The target was a HEPN domain-containing protein from Pyrobaculum.

Target sequence: MAYCGNALYELERARVSLRGRSPDDLLDAARRVLRAYYYLRGIDPGYALVSLAESALADERLSDLVKAVGLLSLARAYGARRSLVDSARKIVESRCMEVQREYEERCK

Starting nanobody, numbered sequentially along the chain: QVQLVESGGRLVQTGGSLRLSCAASGDINDDFILGWFRQAPGKEREFVAAIFLRYGITYYADSVAGRFTISRDNAKNTVALQMNSLKPEDTAIYYCAAFEVFSDPGNNPYWGQGTQVTVSS

Structure prediction before any mutation:
Amino acid sequence: MAYCGNALYELERARVSLRGRSPDDLLDAARRVLRAYYYLRGIDPGYALVSLAESALADERLSDLVKAVGLLSLARAYGARRSLVDSARKIVESRCMEVQREYEERCK
Amino acid sequence: QVQLVESGGRLVQTGGSLRLSCAASGDINDDFILGWFRQAPGKEREFVAAIFLRYGITYYADSVAGRFTISRDNAKNTVALQMNSLKPEDTAIYYCAAFEVFSDPGNNPYWGQGTQVTVSS
């Protein structure tokens, strides 16, 4: 598939960002998981998180990632409580694992 | 630029209800999160509730979850905060706030002037 290398790169970078605890680290991870998702579908996605998130709402498997992006954006802007960041982190981690499994199915 | 005007703050008794409103105007679109923060005397401003306009996704502080409801009136670019089961500790100046989601500086929100809510025993 044309974008398997790109998908893997984004997934690897997302896992690195997930080791961080800041809203910025987790937003970077969310963006990269979304980009990997589109690469696995043969699409060269843009970089704008809004456009990626809009497309992800059509897929129930990714709708909670949009919620996570909202929580992280709120936390970055206003210093929201750690519990909100931790909830969003779990969502991003779960979606990263799911897209990683999809990579293994489609590209190996 | 975005302008935010709060209304509805007043004196209410413990256990009472109150509805705050925030009218947003200017360069606002659905890629904004609108929310409410509050500041009691001698305390730091704290998050209360927010709504992601495009998706209708809502967020609440633990201290108000189950008692407060944030909603959007799409026809008027108005965001409302329904406050039920009010307690004296809810006494504060309530500020409407807005920020554009996914903006890199994300730390540059717009603020209203505030509306006073006082909950008496």

All structures and outcomes here were predicted computationally, and none was tested by experiment.

Trial 1 made G106I in CDR3 of the starting nanobody, the initial template. Predicted binding was essentially unchanged. The template could not be placed reliably on the target, whereas in the mutant the new isoleucine lay against target R76. That contact brought no clear advantage, and the mutation was not kept.

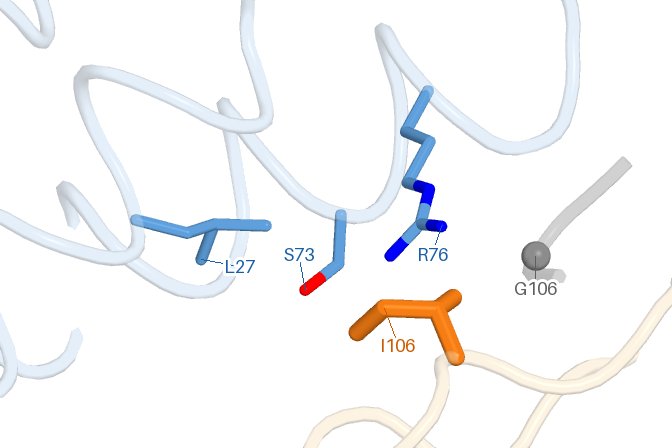
G106I near target L27, S73 and R76, with the old side chain in gray, the new one in orange and target residues in blue. The close-ups each come from a single predicted structure, whose polar contacts are dashed; the text goes by what most predictions agree on, which may be fewer bonds.

Trial 2 tested Y59R in CDR2, and the predicted effect was negative. An aromatic ring gave way to a flexible, positively charged side chain. Neither version had a dependable binding geometry, so the loss could not be traced to a contact. The template kept Y59.

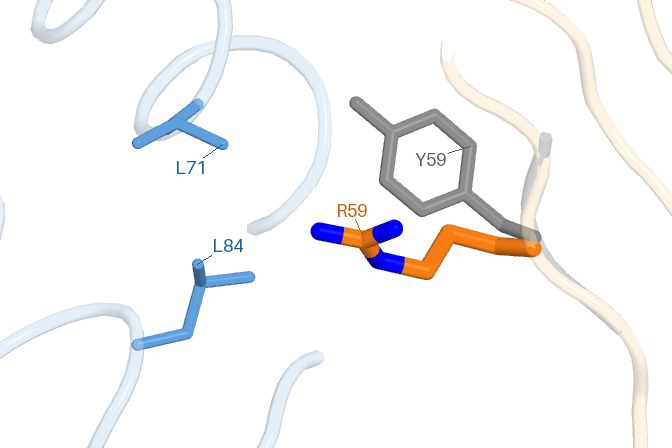
Y59R with target L71 and L84, the old binder overlaid on the new pose.

In trial 3, the CDR2 mutation F52T reduced predicted binding. Threonine offers much less nonpolar surface than phenylalanine, which may have mattered, but the nanobody's placement was uncertain both before and after.

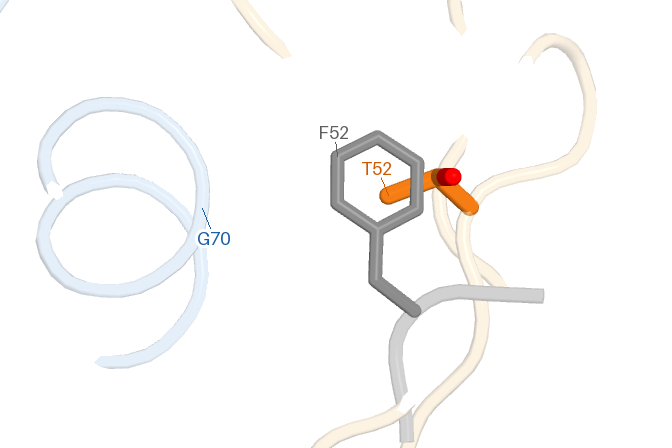
F52T beside target G70.

Trial 4 combined F102N/D104S in CDR3, with a negative predicted effect. Small polar side chains replaced an aromatic ring and a negative charge. With no trustworthy complex for either design, their separate contributions remained unknown, and both were dropped.

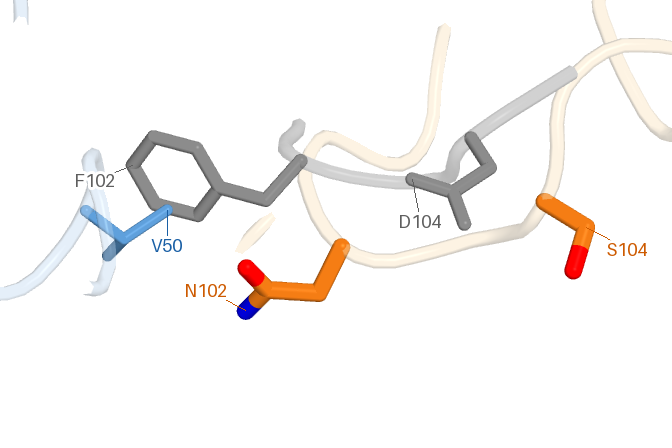
F102N/D104S with target V50, the old binder superimposed on the new pose.

Trial 5, V101P in CDR3, left predicted binding about the same. Proline restricts the backbone and removes an amide hydrogen, but the binding mode stayed unresolved and the template retained valine.

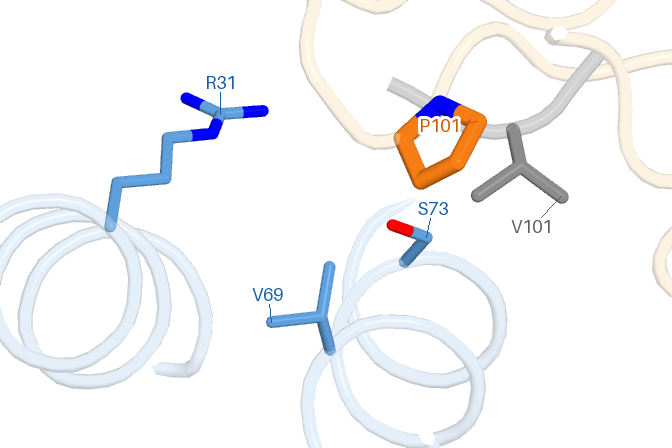
V101P with target R31, V69 and S73.

Trial 6 introduced I57K in CDR2. Predicted binding was reduced. Exchanging a hydrophobic side chain for a charged one may have been unfavorable here, although there were no reliable contacts to support an explanation.

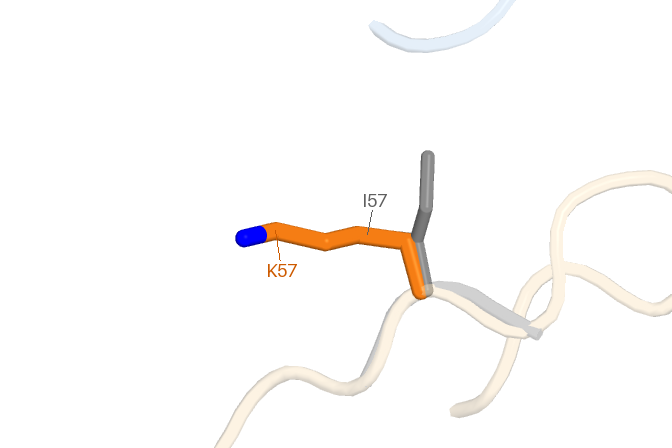
I57K with the old binder overlaid on the new pose and no target residue near enough to draw.

Trial 7 returned to CDR3 with G106V, and the predicted effect was neutral. The nanobody still lacked a well-defined position on the target. As with isoleucine, a branched hydrophobic side chain offered no evident benefit, so G106 stayed.

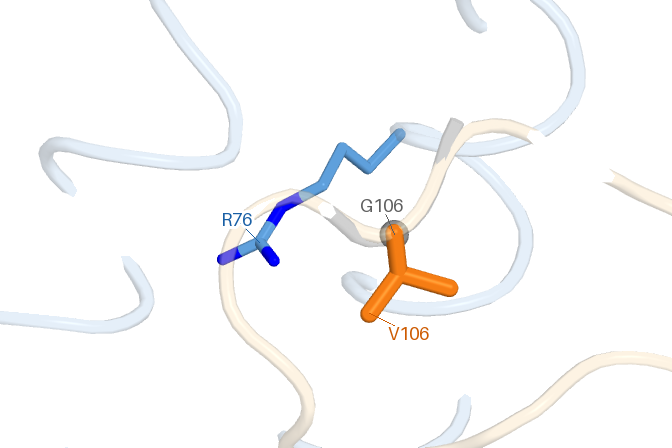
G106V near target R76.

In trial 8, I57F in CDR2 greatly improved predicted binding. Where the template had no settled binding mode, the mutant rested F57 against V66 and K67 on a target helix. A broad, flat ring can cover both a valine and the hydrocarbon stem of a lysine, which plausibly suited this surface better than isoleucine or the lysine tried earlier. The I57F design became the template.

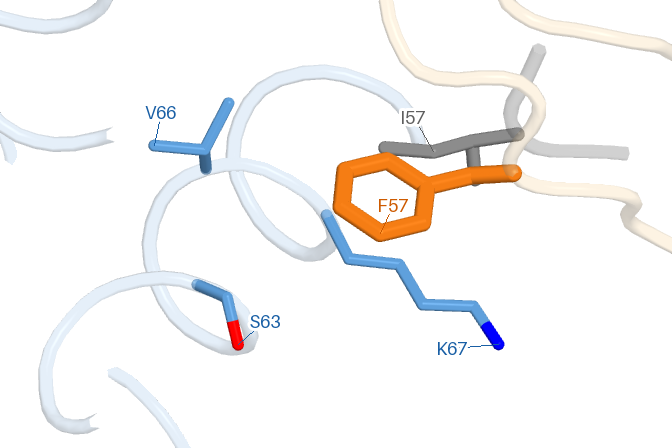
I57F with target S63, V66 and K67.

Trial 9 placed A97Y at the base of CDR3. The predicted effect was strongly negative. A97 had sat against target Y78, and with tyrosine in its place the complex was no longer reliably defined. The larger side chain probably crowded the space that the methyl group had left for the target's ring. Alanine was retained.

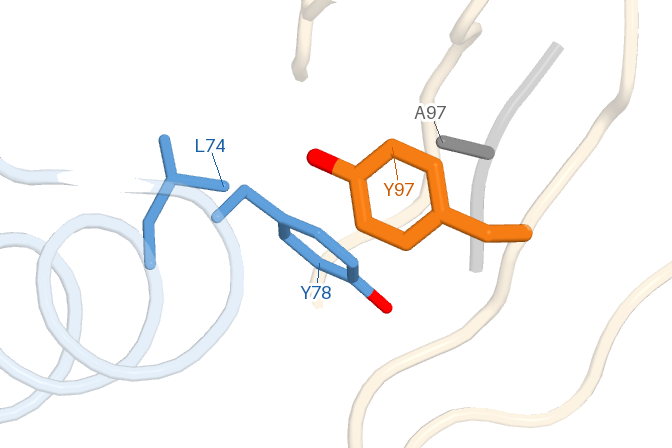
A97Y beside target L74 and Y78.

Trial 10 paired a CDR2 and a CDR3 mutation, F52W/F102Y, and predicted binding improved. F52 had contacted only target G70, while the larger W52 spread across target V66, V69 and G70. Glycine leaves an open patch on a helix that an indole ring can cover well. Y102 kept the contacts of F102 with target L49 and V50 but lost that with A53, and binder T58 gained a backbone hydrogen bond to target K67. Neither mutation was tested alone, so the gain belonged to the pair, and both entered the template.

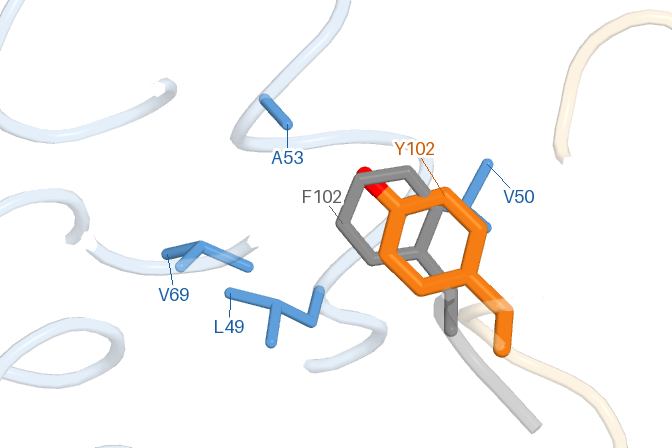
F102Y with target L49, V50, A53 and V69.

With V101D in CDR3, trial 11 sharply reduced predicted binding. V101 had only grazed target S73, yet the aspartate mutant could no longer be positioned with confidence. So slight a contact hardly explained the loss. One possibility was the cost of partly shielding a carboxylate from water at the interface. The mutation was discarded.

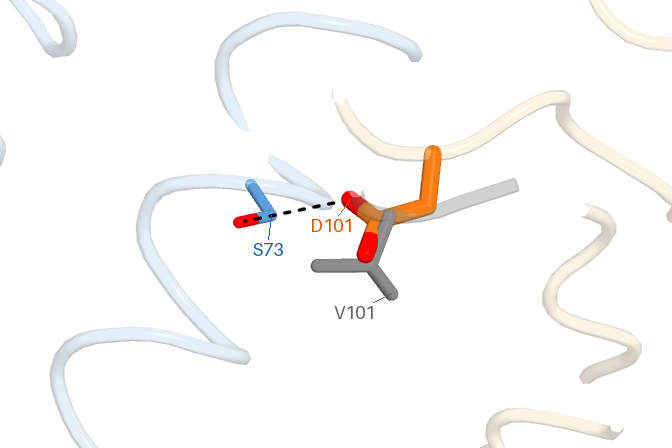
V101D next to target S73.

Trial 12 made Y55K in CDR2, and its predicted effect was negative. The tyrosine had lain against target L57 and V66, whereas lysine reached only L57. A charged side chain was probably a poorer match for this hydrophobic patch, and Y55 remained in the template.

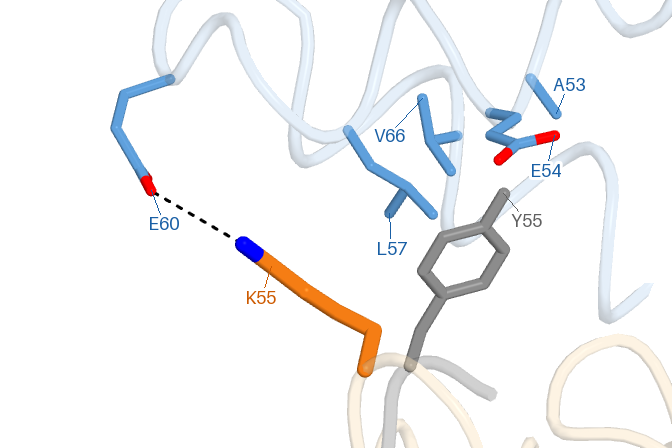
Y55K among target A53, E54, L57, E60 and V66.

Trial 13 changed CDR2 with R54L/Y59F. Predicted binding was greatly reduced. R54 had made no persistent contact, while L54 touched target E54. F59 preserved the ring's packing against target K67, G70 and L71 and added L74, but without a hydroxyl it lost the hydrogen bond to the K67 backbone. Binder T58 also lost its backbone hydrogen bond to K67, although binder Y55 gained bonds to the backbone of target A53 and E54. The bonds around K67 may have been worth more than the new contacts, but the two mutations were not separated, and neither was kept.

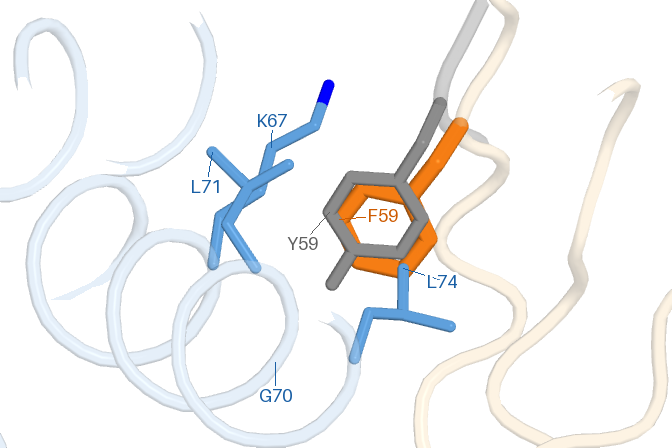
Y59F with target K67, G70, L71 and L74.

In trial 14, F99H in CDR3 had a positive predicted effect. Histidine maintained the packing of phenylalanine against target S73, L74, A77 and Y78 and added hydrogen bonds to both the side chain and the backbone of S73. Binder V101 also settled more closely against that serine. The imidazole likely helped by supplying polar partners while still fitting as a flat ring. H99 was carried forward in the template.

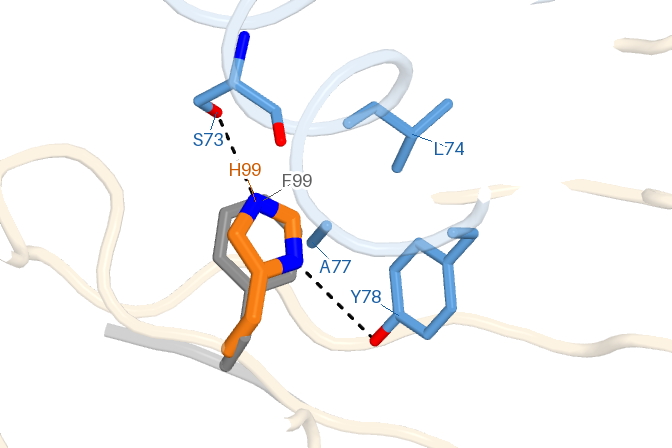
F99H with target S73, L74, A77 and Y78.

Trial 15 tested D31N/F57D, in CDR1 and CDR2, and predicted binding was much reduced. D31 had been close to the like-charged target E54; N31 removed that pairing and just brushed target L57. D57 stayed against target K67 and formed a salt bridge with it, but gave up the phenylalanine's contact with V66. Nearby, binder W52 traded target V69 for K67, binder Y55 lost V66, binder T58 lost its hydrogen bond, and binder Y102 picked up target A53 and V66. Better charge matching apparently could not replace the aromatic packing, though a contribution from D31N could not be excluded. The pair was rejected.

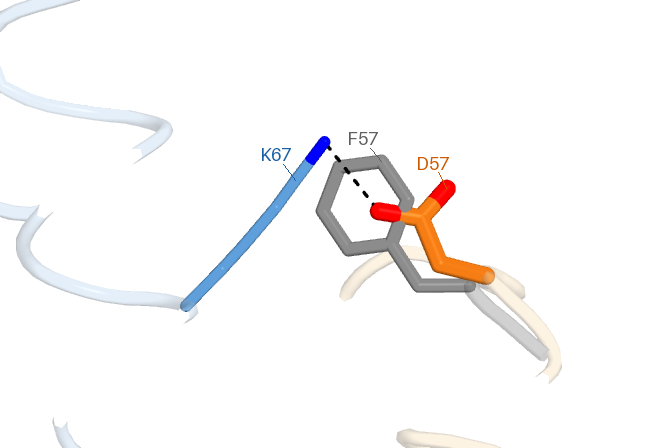
F57D with target K67, the old binder laid over the new pose.

Trial 16 applied H99F/P105D to CDR3. The predicted effect was negative. F99 touched the same target residues as histidine but could not hydrogen bond to S73. P105 had made glancing contact with target D24 and R76, and D105 had no lasting partner. Reversing trial 14 was probably enough to explain the decline, leaving the role of P105D unclear. The template kept H99 and P105.

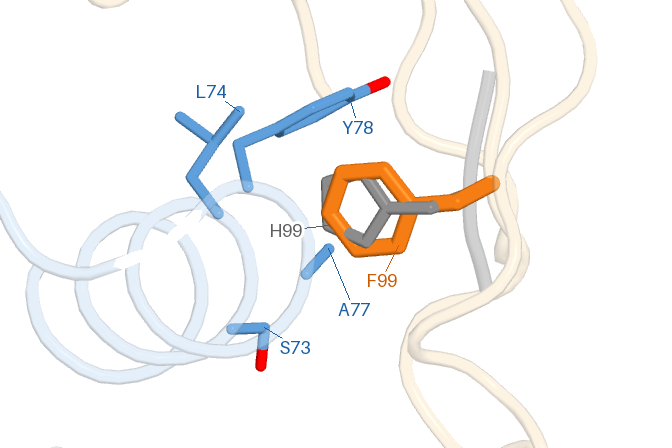
H99F against target S73, L74, A77 and Y78.

After Y55L in CDR2, in trial 17, predicted binding was about unchanged. Leucine held the contact with target L57 but not V66, and binder W52 lost touch with target V69. Lysine at position 55 had also lost V66 and had fared worse, which suggested that nonpolar character beside L57 mattered more than reaching V66. With no clear gain, tyrosine stayed.

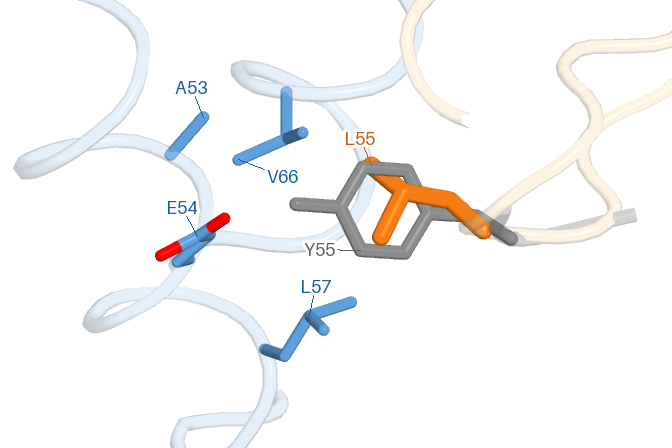
Y55L near target A53, E54, L57 and V66.

Trial 18 combined W52G/Y55R in CDR2, with a strongly negative predicted effect. Glycine made none of the tryptophan's contacts with target V66, V69 and G70. R55 kept target L57, lost V66 and formed a salt bridge with target E60. Binder R54 gained contact with target L57, and binder Y102 with target A53 and V69, but the hydrogen bonds from binder T58 and Y59 to target K67 both disappeared. Removing the large ring and adding a charge beside a hydrophobic patch could each have contributed. Neither mutation was adopted.

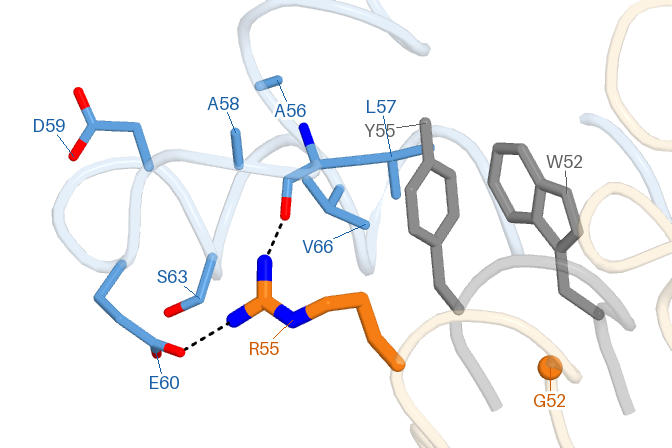
W52G/Y55R with target residues including L57, E60, S63 and V66.

The best design overall was the template from trial 14, carrying F52W/I57F/F99H/F102Y. Its predicted binding was greatly improved over the start, and its interface was modelled with confidence.

Final sequence: QVQLVESGGRLVQTGGSLRLSCAASGDINDDFILGWFRQAPGKEREFVAAIWLRYGFTYYADSVAGRFTISRDNAKNTVALQMNSLKPEDTAIYYCAAHEVYSDPGNNPYWGQGTQVTVSS

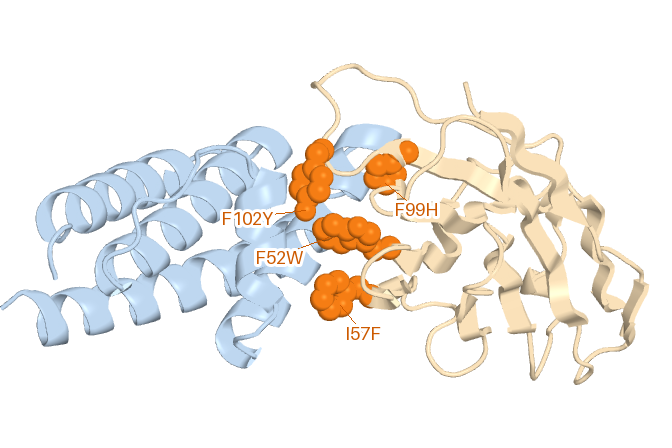
The whole final complex, with the target in pale blue, the binder in pale orange and side chains that differ from the start as orange spheres.

The predictions favored a binder that covered the target's helical surface from V66 to Y78 with rings and well-placed hydrogen bonds. In CDR2, this meant phenylalanine at 57 against target V66 and K67, the clearest single gain, and a large aromatic at 52 over target G70. W52 was favored jointly with Y102, which lay against target L49 and V50. Binder T58 and Y59 supplied hydrogen bonds to target K67, and variants that lost one or both, always through paired mutations, fared much worse. Position 55 accepted tyrosine or leucine beside target L57. In CDR3, the predictions preferred histidine at 99 to pair with target S73, valine over aspartate at 101, and a small alanine at 97 beside target Y78, a ring also contacted by binder F37, P109 and W111. Binder A98 made a backbone hydrogen bond to that tyrosine, as binder V101 and S103 did to target R76.

The changes to avoid, by these predictions, were bulk at binder position 97, small side chains at 52, and charges at 55, 57, 59 or 101. Designs that gained a salt bridge while giving up aromatic packing had much weaker predicted binding.